Fitting a helical minibinder to a ketosteroid isomerase-like protein

How do you cover exposed aromatic rings and prolines while also satisfying the charges and backbone groups scattered around them? That is the problem at this site on a ketosteroid isomerase-like protein from Amycolatopsis. Every structure and outcome here comes from a computer model, with no binding experiment behind it.

Target: MESTEIPGTATVAERYGAAWNAHDLDAIMALQGTDMVFRLHAAGFEPAVGAEAVRWQFAYFFRAWADMHFETTELSVGDELFINQYRFHATLVQPFPLHGEAVDPGGRVVVDGVDVITVVDGLVRTKDTYLDTLAMHRMLTAGRP

Starting 69-residue binder: SSFEESVEEFEGLSNDEVAEEAMRVIEKIEEAGSSSEEAFLIQELLSALNKGDREKAIEIAAKLREEAD

Structure prediction before any mutation:
Amino acid sequence: MESTEIPGTATVAERYGAAWNAHDLDAIMALQGTDMVFRLHAAGFEPAVGAEAVRWQFAYFFRAWADMHFETTELSVGDELFINQYRFHATLVQPFPLHGEAVDPGGRVVVDGVDVITVVDGLVRTKDTYLDTLAMHRMLTAGRP
Amino acid sequence: SSFEESVEEFEGLSNDEVAEEAMRVIEKIEEAGSSSEEAFLIQELLSALNKGDREKAIEIAAKLREEAD
Repeated sequence: MESTEIPGTATVAERYGAAWNAHDLDAIMALQGTDMVFRLHAAGFEPAVGAEAVRWQFAYFFRAWADMHFETTELSVGDELFINQYRFHATLVQPFPLHGEAVDPGGRVVVDGVDVITVVDGLVRTKDTYLDTLAMHRMLTAGRP
Repeated sequence: SSFEESVEEFEGLSNDEVAEEAMRVIEKIEEAGSSSEEAFLIQELLSALNKGDREKAIEIAAKLREEAD
């Protein structure tokens, strides 16, 4: 049987979340279009444009943050867009630039976040990530003199 | 200097080769445990590569290679 069925946006949202929580970069990239744009809305981060740049940026995050987990609290699905509201869990294992300073590794964060993701022809086209980076910074720097 | 030697090596590479070598330098630093200064430089390197700023990318990659030693 030949199948050319393009997955619906809800199916994409489920697969994309699963790929991130499995830390499966290849699966993530396979669910994204080649003209994908990723924006982390935090100071010091520029958009990653195109598959190669996006892969570099995501690989860097996986190396800096161990055990990343996106615990969905609400998923809102439209025809060509989904919004995933979640609690982000991760451990920082490399120094990481946040709010104008490199934050020392060793700390764990649990913060609210939201992804606004567009889907075109069954593939993620844009990903805009918003995290409570102030809470992250405070959690990672709480013991500093 | 070894910084100037690194810059010269990078300048002989294509844009794709610069990006591949820059990623290799980053991975090596992270395997050894990056410093605070290196964390900023790594993100600046990614930004330069994203923008297609070859000259800036080479400068940062060469600096990272030498500071890792």

The target offers a helix bearing W56, Y60 and R63, a loop from A43 to V49, and a stretch of loop and strand from Q94 to D104. The binder meets them mainly with its second and third helices. Each round mutates the current lead and is compared with it.

Round 1, E30L/S36N/L49Q/N50I, is predicted to bind much more weakly. Binder E30 had formed a salt bridge with target R63, L49 had rested on W56, and N50 had hydrogen-bonded to the P47 backbone. The variant has no reliable placement, so no single mutation can be blamed.

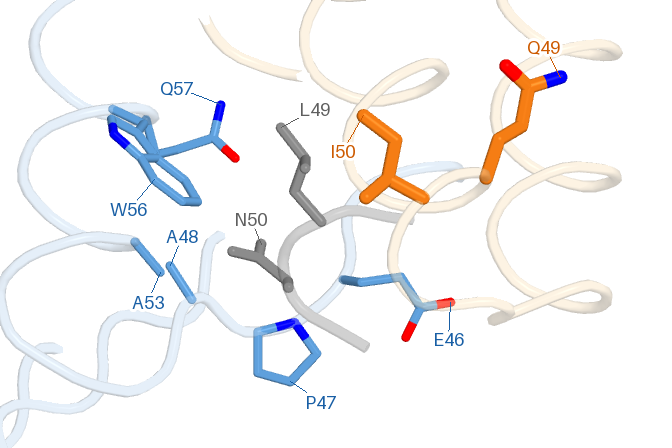
N50I and L49Q overlaid on the earlier pose near target P47, A48 and W56, with old side chains gray, new ones orange and target residues blue. In every panel, a dashed line is a polar contact in that particular model; the text goes by what most predictions agree on, which may be fewer bonds.

In round 2, M23W/I26D/E27R/E30A is disfavored by the calculation. Both binder glutamates that paired with target R63 are gone, and one becomes a potentially repulsive arginine. That is a plausible cause, though the binding mode is uncertain and the contact with W56 is altered too.

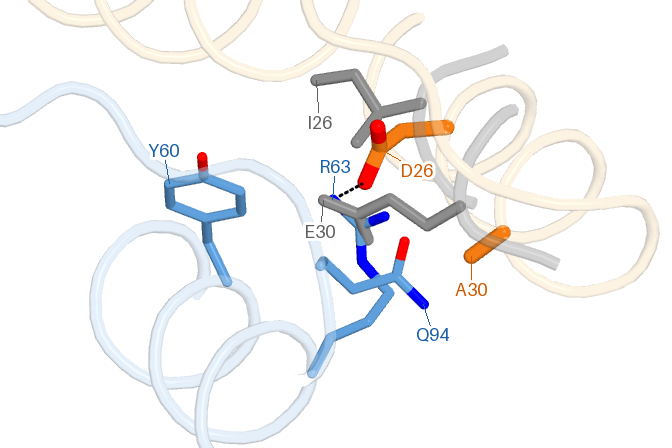
E30A and I26D near target Y60, R63 and Q94.

Round 3 tries A19R/M23K/F40W/I42A, and predicted binding is much weaker. Long cations replace two binder residues that lay against target W56, I42 shrinks beside Y60, and position 40 grows beside P97. With no dependable pose, these effects cannot be separated.

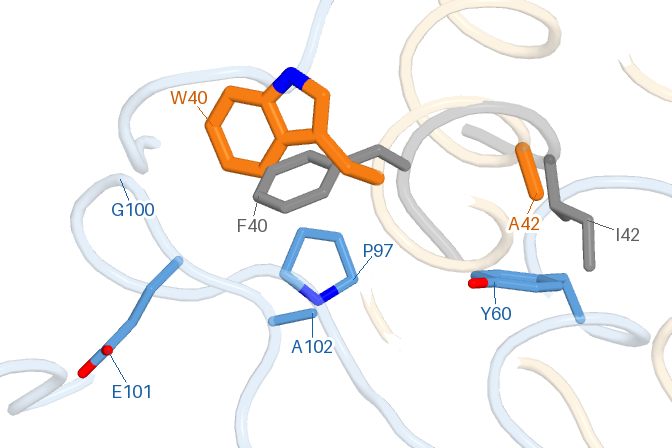
F40W and I42A with target Y60, P97 and G100 to A102.

A39E, in round 4, is strongly disfavored. The binder's alanine sat against target P95, and the model cannot settle on a complex with glutamate there. A larger, charged group probably fits poorly against that nonpolar ring.

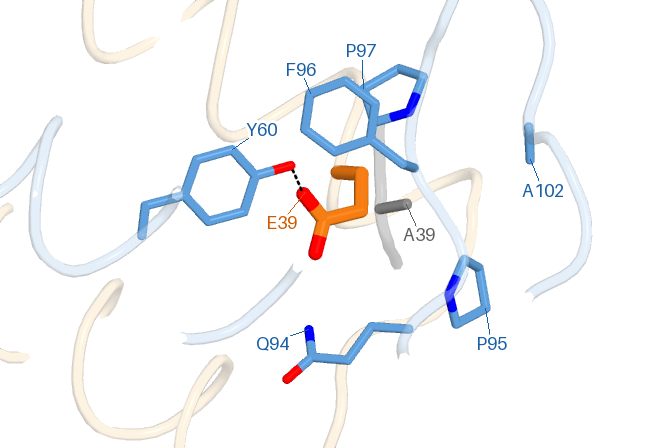
A39E among target Y60, Q94, P95 and P97.

Round 5 makes N50K, which is predicted to bind far more weakly. The binder's asparagine had hydrogen-bonded to the target P47 backbone and touched A48. No convincing pose remains, but lysine's length and charge may suit this spot less than a neutral amide.

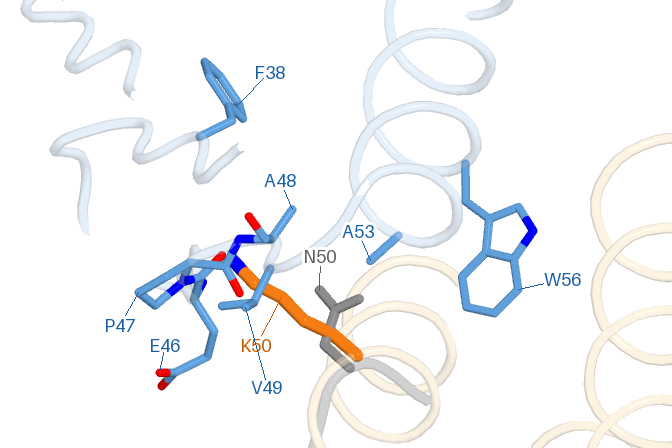
N50K overlaid on the earlier pose near target E46, P47 and A48.

With S36K in round 6, predicted binding is stronger. Serine only grazed the target, whereas lysine lies along A102 and forms a salt bridge with D104, apparently supplying both the reach and the charge this edge needs. This becomes the current lead.

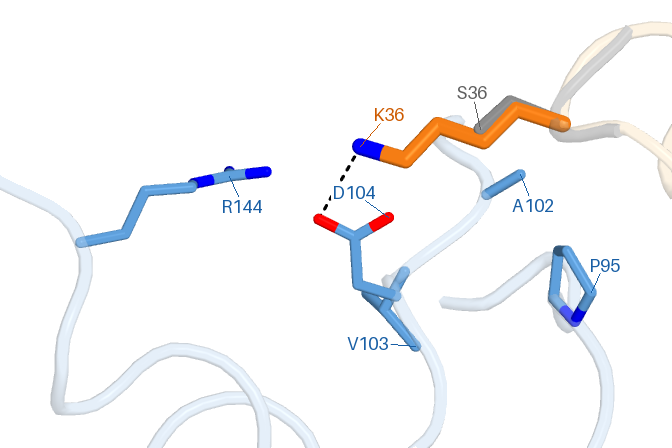
S36K beside target A102, V103 and D104.

Round 7, M23F/E27D/L46A/L49E, is heavily disfavored and yields no trustworthy pose. Binder M23 and L49 had covered target W56, L46 had covered Y60, and E27 had touched R63. Shrinking one leucine and charging another may spoil the aromatic packing, but neither is tested alone here.

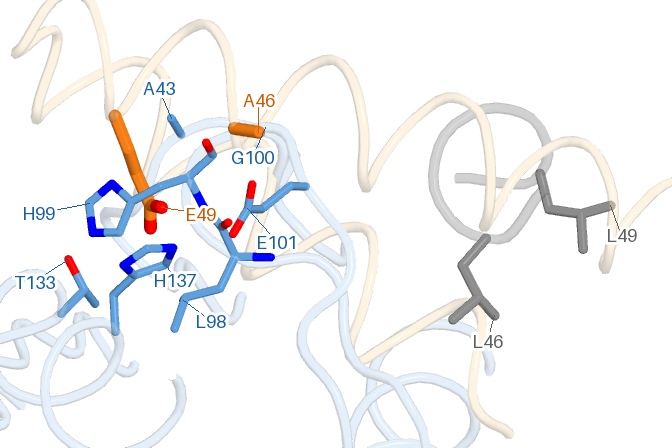
L46A and L49E overlaid on the earlier pose, with target residues including A43, L98 and H99.

In round 8, K36S/S47A is predicted to bind more weakly. Binder A47 picks up contact with target E46, but the return to serine at 36 gives up the D104 salt bridge. Given round 6, that loss is the likelier cause.

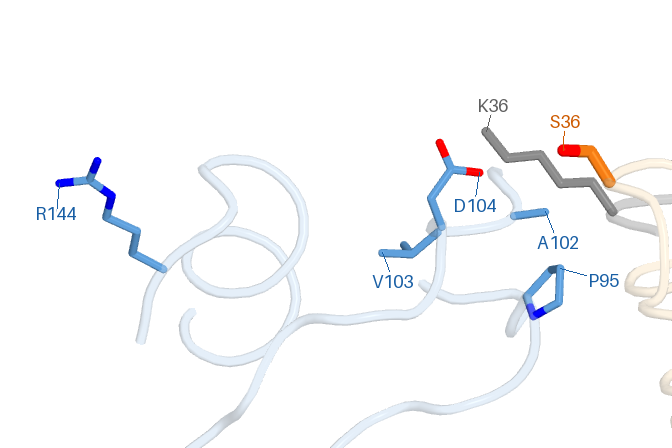
K36S near target A102 and D104.

Round 9, Q43E, leaves predicted binding about the same. Either binder side chain lies against target F45 and P97, suggesting that shape matters more here than charge. Binder A39 also gains contact with P97, but the mutation is not kept.

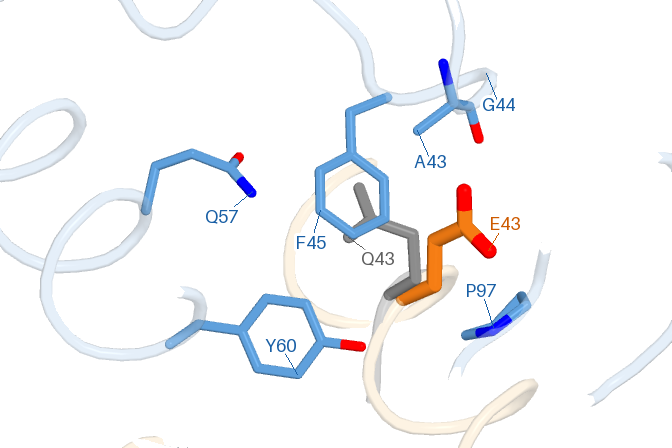
Q43E with target F45, Q57 and P97.

F40L, in round 10, is favored by the calculation. The binder's phenylalanine touched target G100 and E101, while leucine touches E101 and A102. That small shift does not clearly explain the gain. L40 joins the current lead.

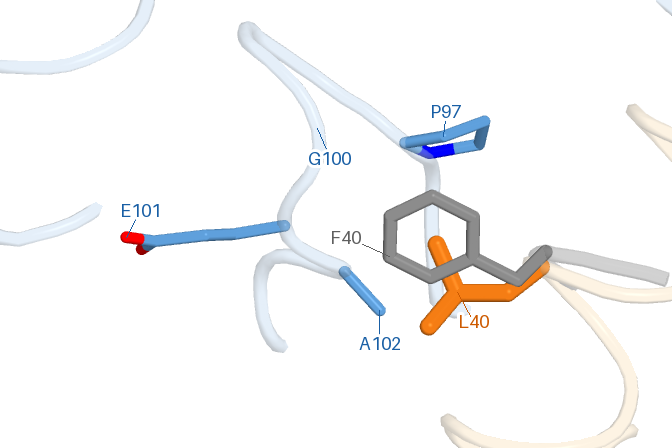
F40L against target P97 and G100 to A102.

Round 11 brings L46K, and predicted binding is much weaker. Leucine packed against target Y60, but lysine leaves that ring and only brushes E46 and Q57. Some contacts form elsewhere, yet binder A19 and Q-site neighbours on helix 2 shift: A19 and M23 lose W56, and E27 loses its salt bridge with R63. The leucine seems to help seat the whole interface.

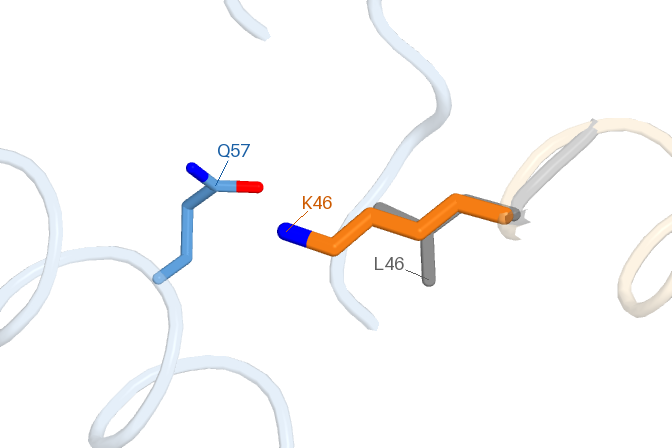
L46K near target Q57, with the old binder overlaid on the new pose.

For round 12, N50Q, the calculation shows no real preference. The binder's asparagine makes only glancing contacts in the current lead, and glutamine rests on target A48. Since a longer amide is tolerated, charge looks the likelier problem with lysine in round 5. N50 stays.

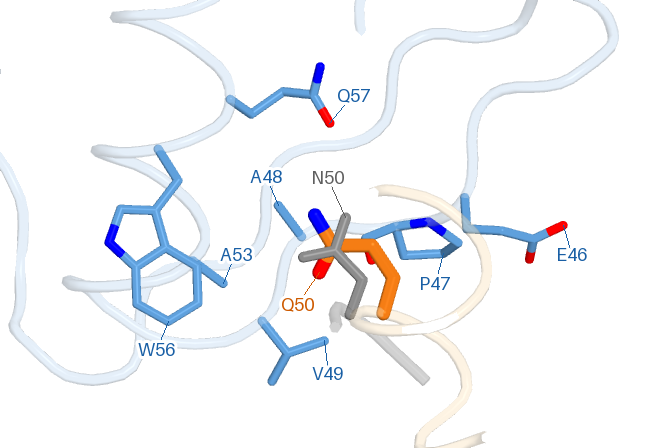
N50Q near target P47, A48 and Q57.

Round 13, K36Y/A39W, is predicted to bind far more weakly, with no credible docked arrangement. Tyrosine cannot replace the binder's salt bridge to target D104, and tryptophan may crowd P95 where alanine fitted. Either could be responsible.

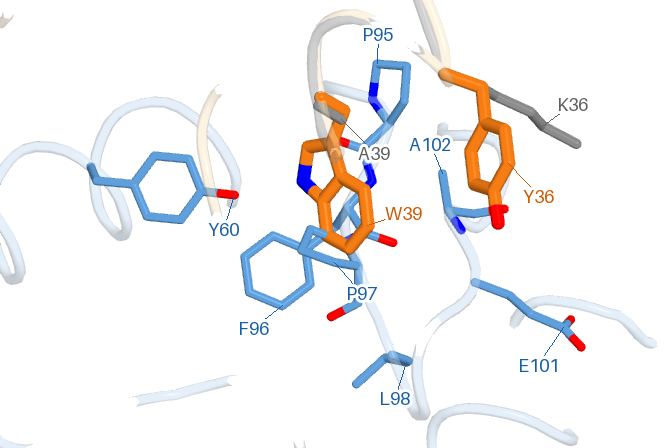
A39W and K36Y overlaid on the earlier pose near target P95, P97 and A102.

In round 14, S14T/M23Q is predicted to bind more tightly. Binder position 14 has no persistent target contact either way, and Q23 lies on W56 as methionine did. Binder N50 gains a hydrogen bond to target Q57, while E30 loses packing against R63. The source of the gain is unclear, and both mutations carry forward.

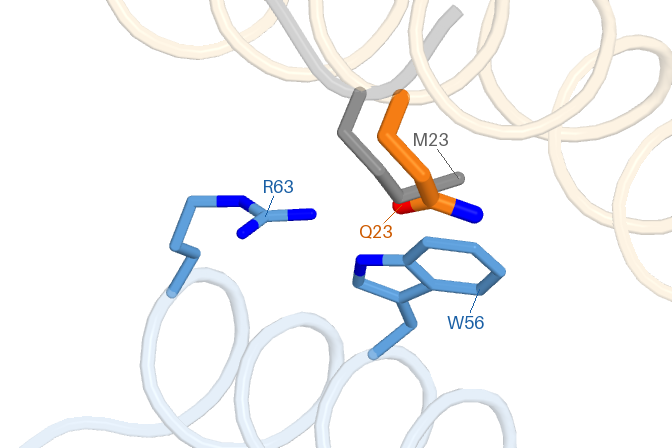
M23Q with target W56 and R63.

Round 15 combines E9D/A19G/S34A/S47N, and the calculation favors it. Where binder S47 hardly reached the target, N47 hydrogen-bonds to the backbone of G44 and E46 and lies against F45 and E46. G19 largely withdraws from target W56, and binder E20 now packs and hydrogen-bonds there. A34 gives up serine's hydrogen bonds to Q94, and D9 stays off the interface. N47 is an appealing explanation, but it is not isolated. All four enter the current lead.

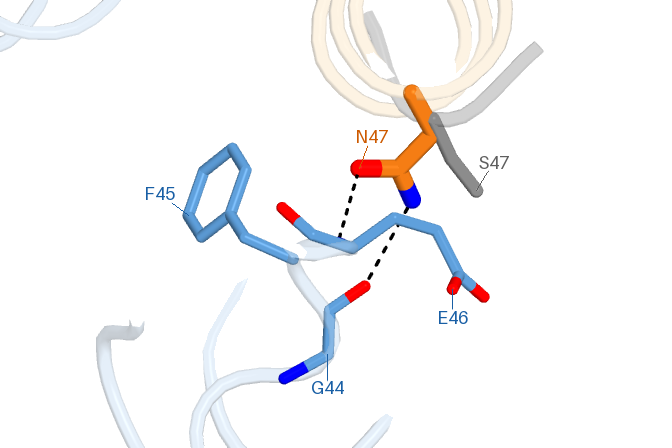
S47N beside target G44, F45 and E46.

With A32E/L40F in round 16, predicted binding is essentially unchanged. Binder position 32 makes no lasting contact, and F40 adds target G100 to leucine's contacts with P97, E101 and A102. Leucine's earlier advantage may therefore depend on context. Neither mutation is kept.

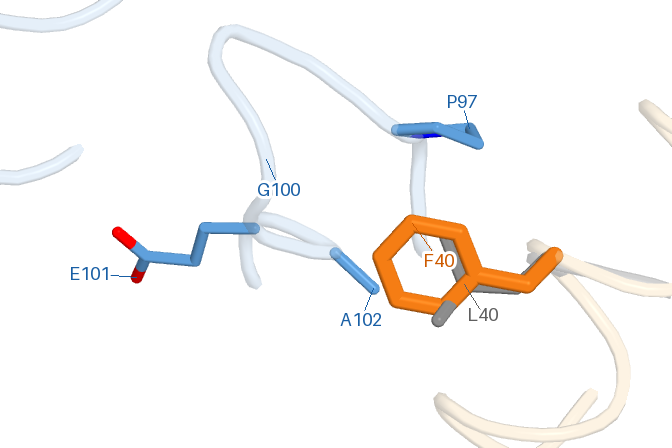
L40F against target P97 and G100 to A102.

The best design is the one from round 15, carrying E9D/S14T/A19G/M23Q/S34A/S36K/F40L/S47N. It has a confidently modelled interface and is predicted to bind much more tightly than the start.

Final binder: SSFEESVEDFEGLTNDEVGEEAQRVIEKIEEAGASKEEALLIQELLNALNKGDREKAIEIAAKLREEAD

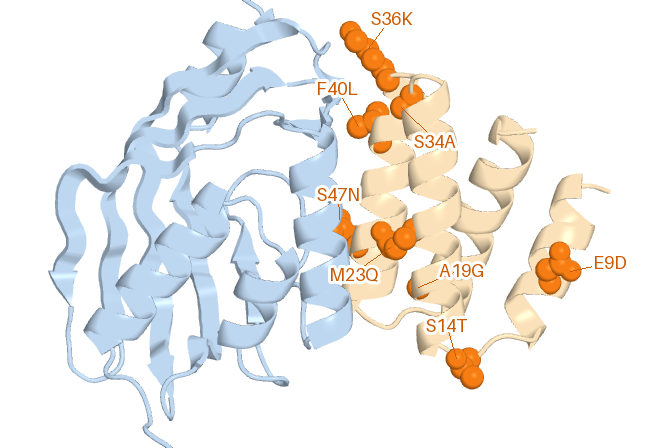
The final complex, with the target pale blue, the binder pale orange and side chains that differ from the start as orange spheres.

The predictions favor a binder that covers the target's rings with well-fitted side chains. That means leucine at 46, alongside I42, against Y60, and a small residue at 39 against P95. Leucine or phenylalanine serves at 40, and glutamine or glutamate at 43. Target W56 is covered by binder L49, Q23 and E20, so its partners need not all be hydrophobic.

Around that core, the models favor lysine at binder 36 for target D104. They also retain glutamates at 27 and 30 for R63 and asparagine at 47 for the loop backbone, though those three were never changed alone. Position 50 suits a neutral amide. The clearest things to avoid are glutamate at 39, lysine at 46 or 50, and giving up the salt bridge at 36.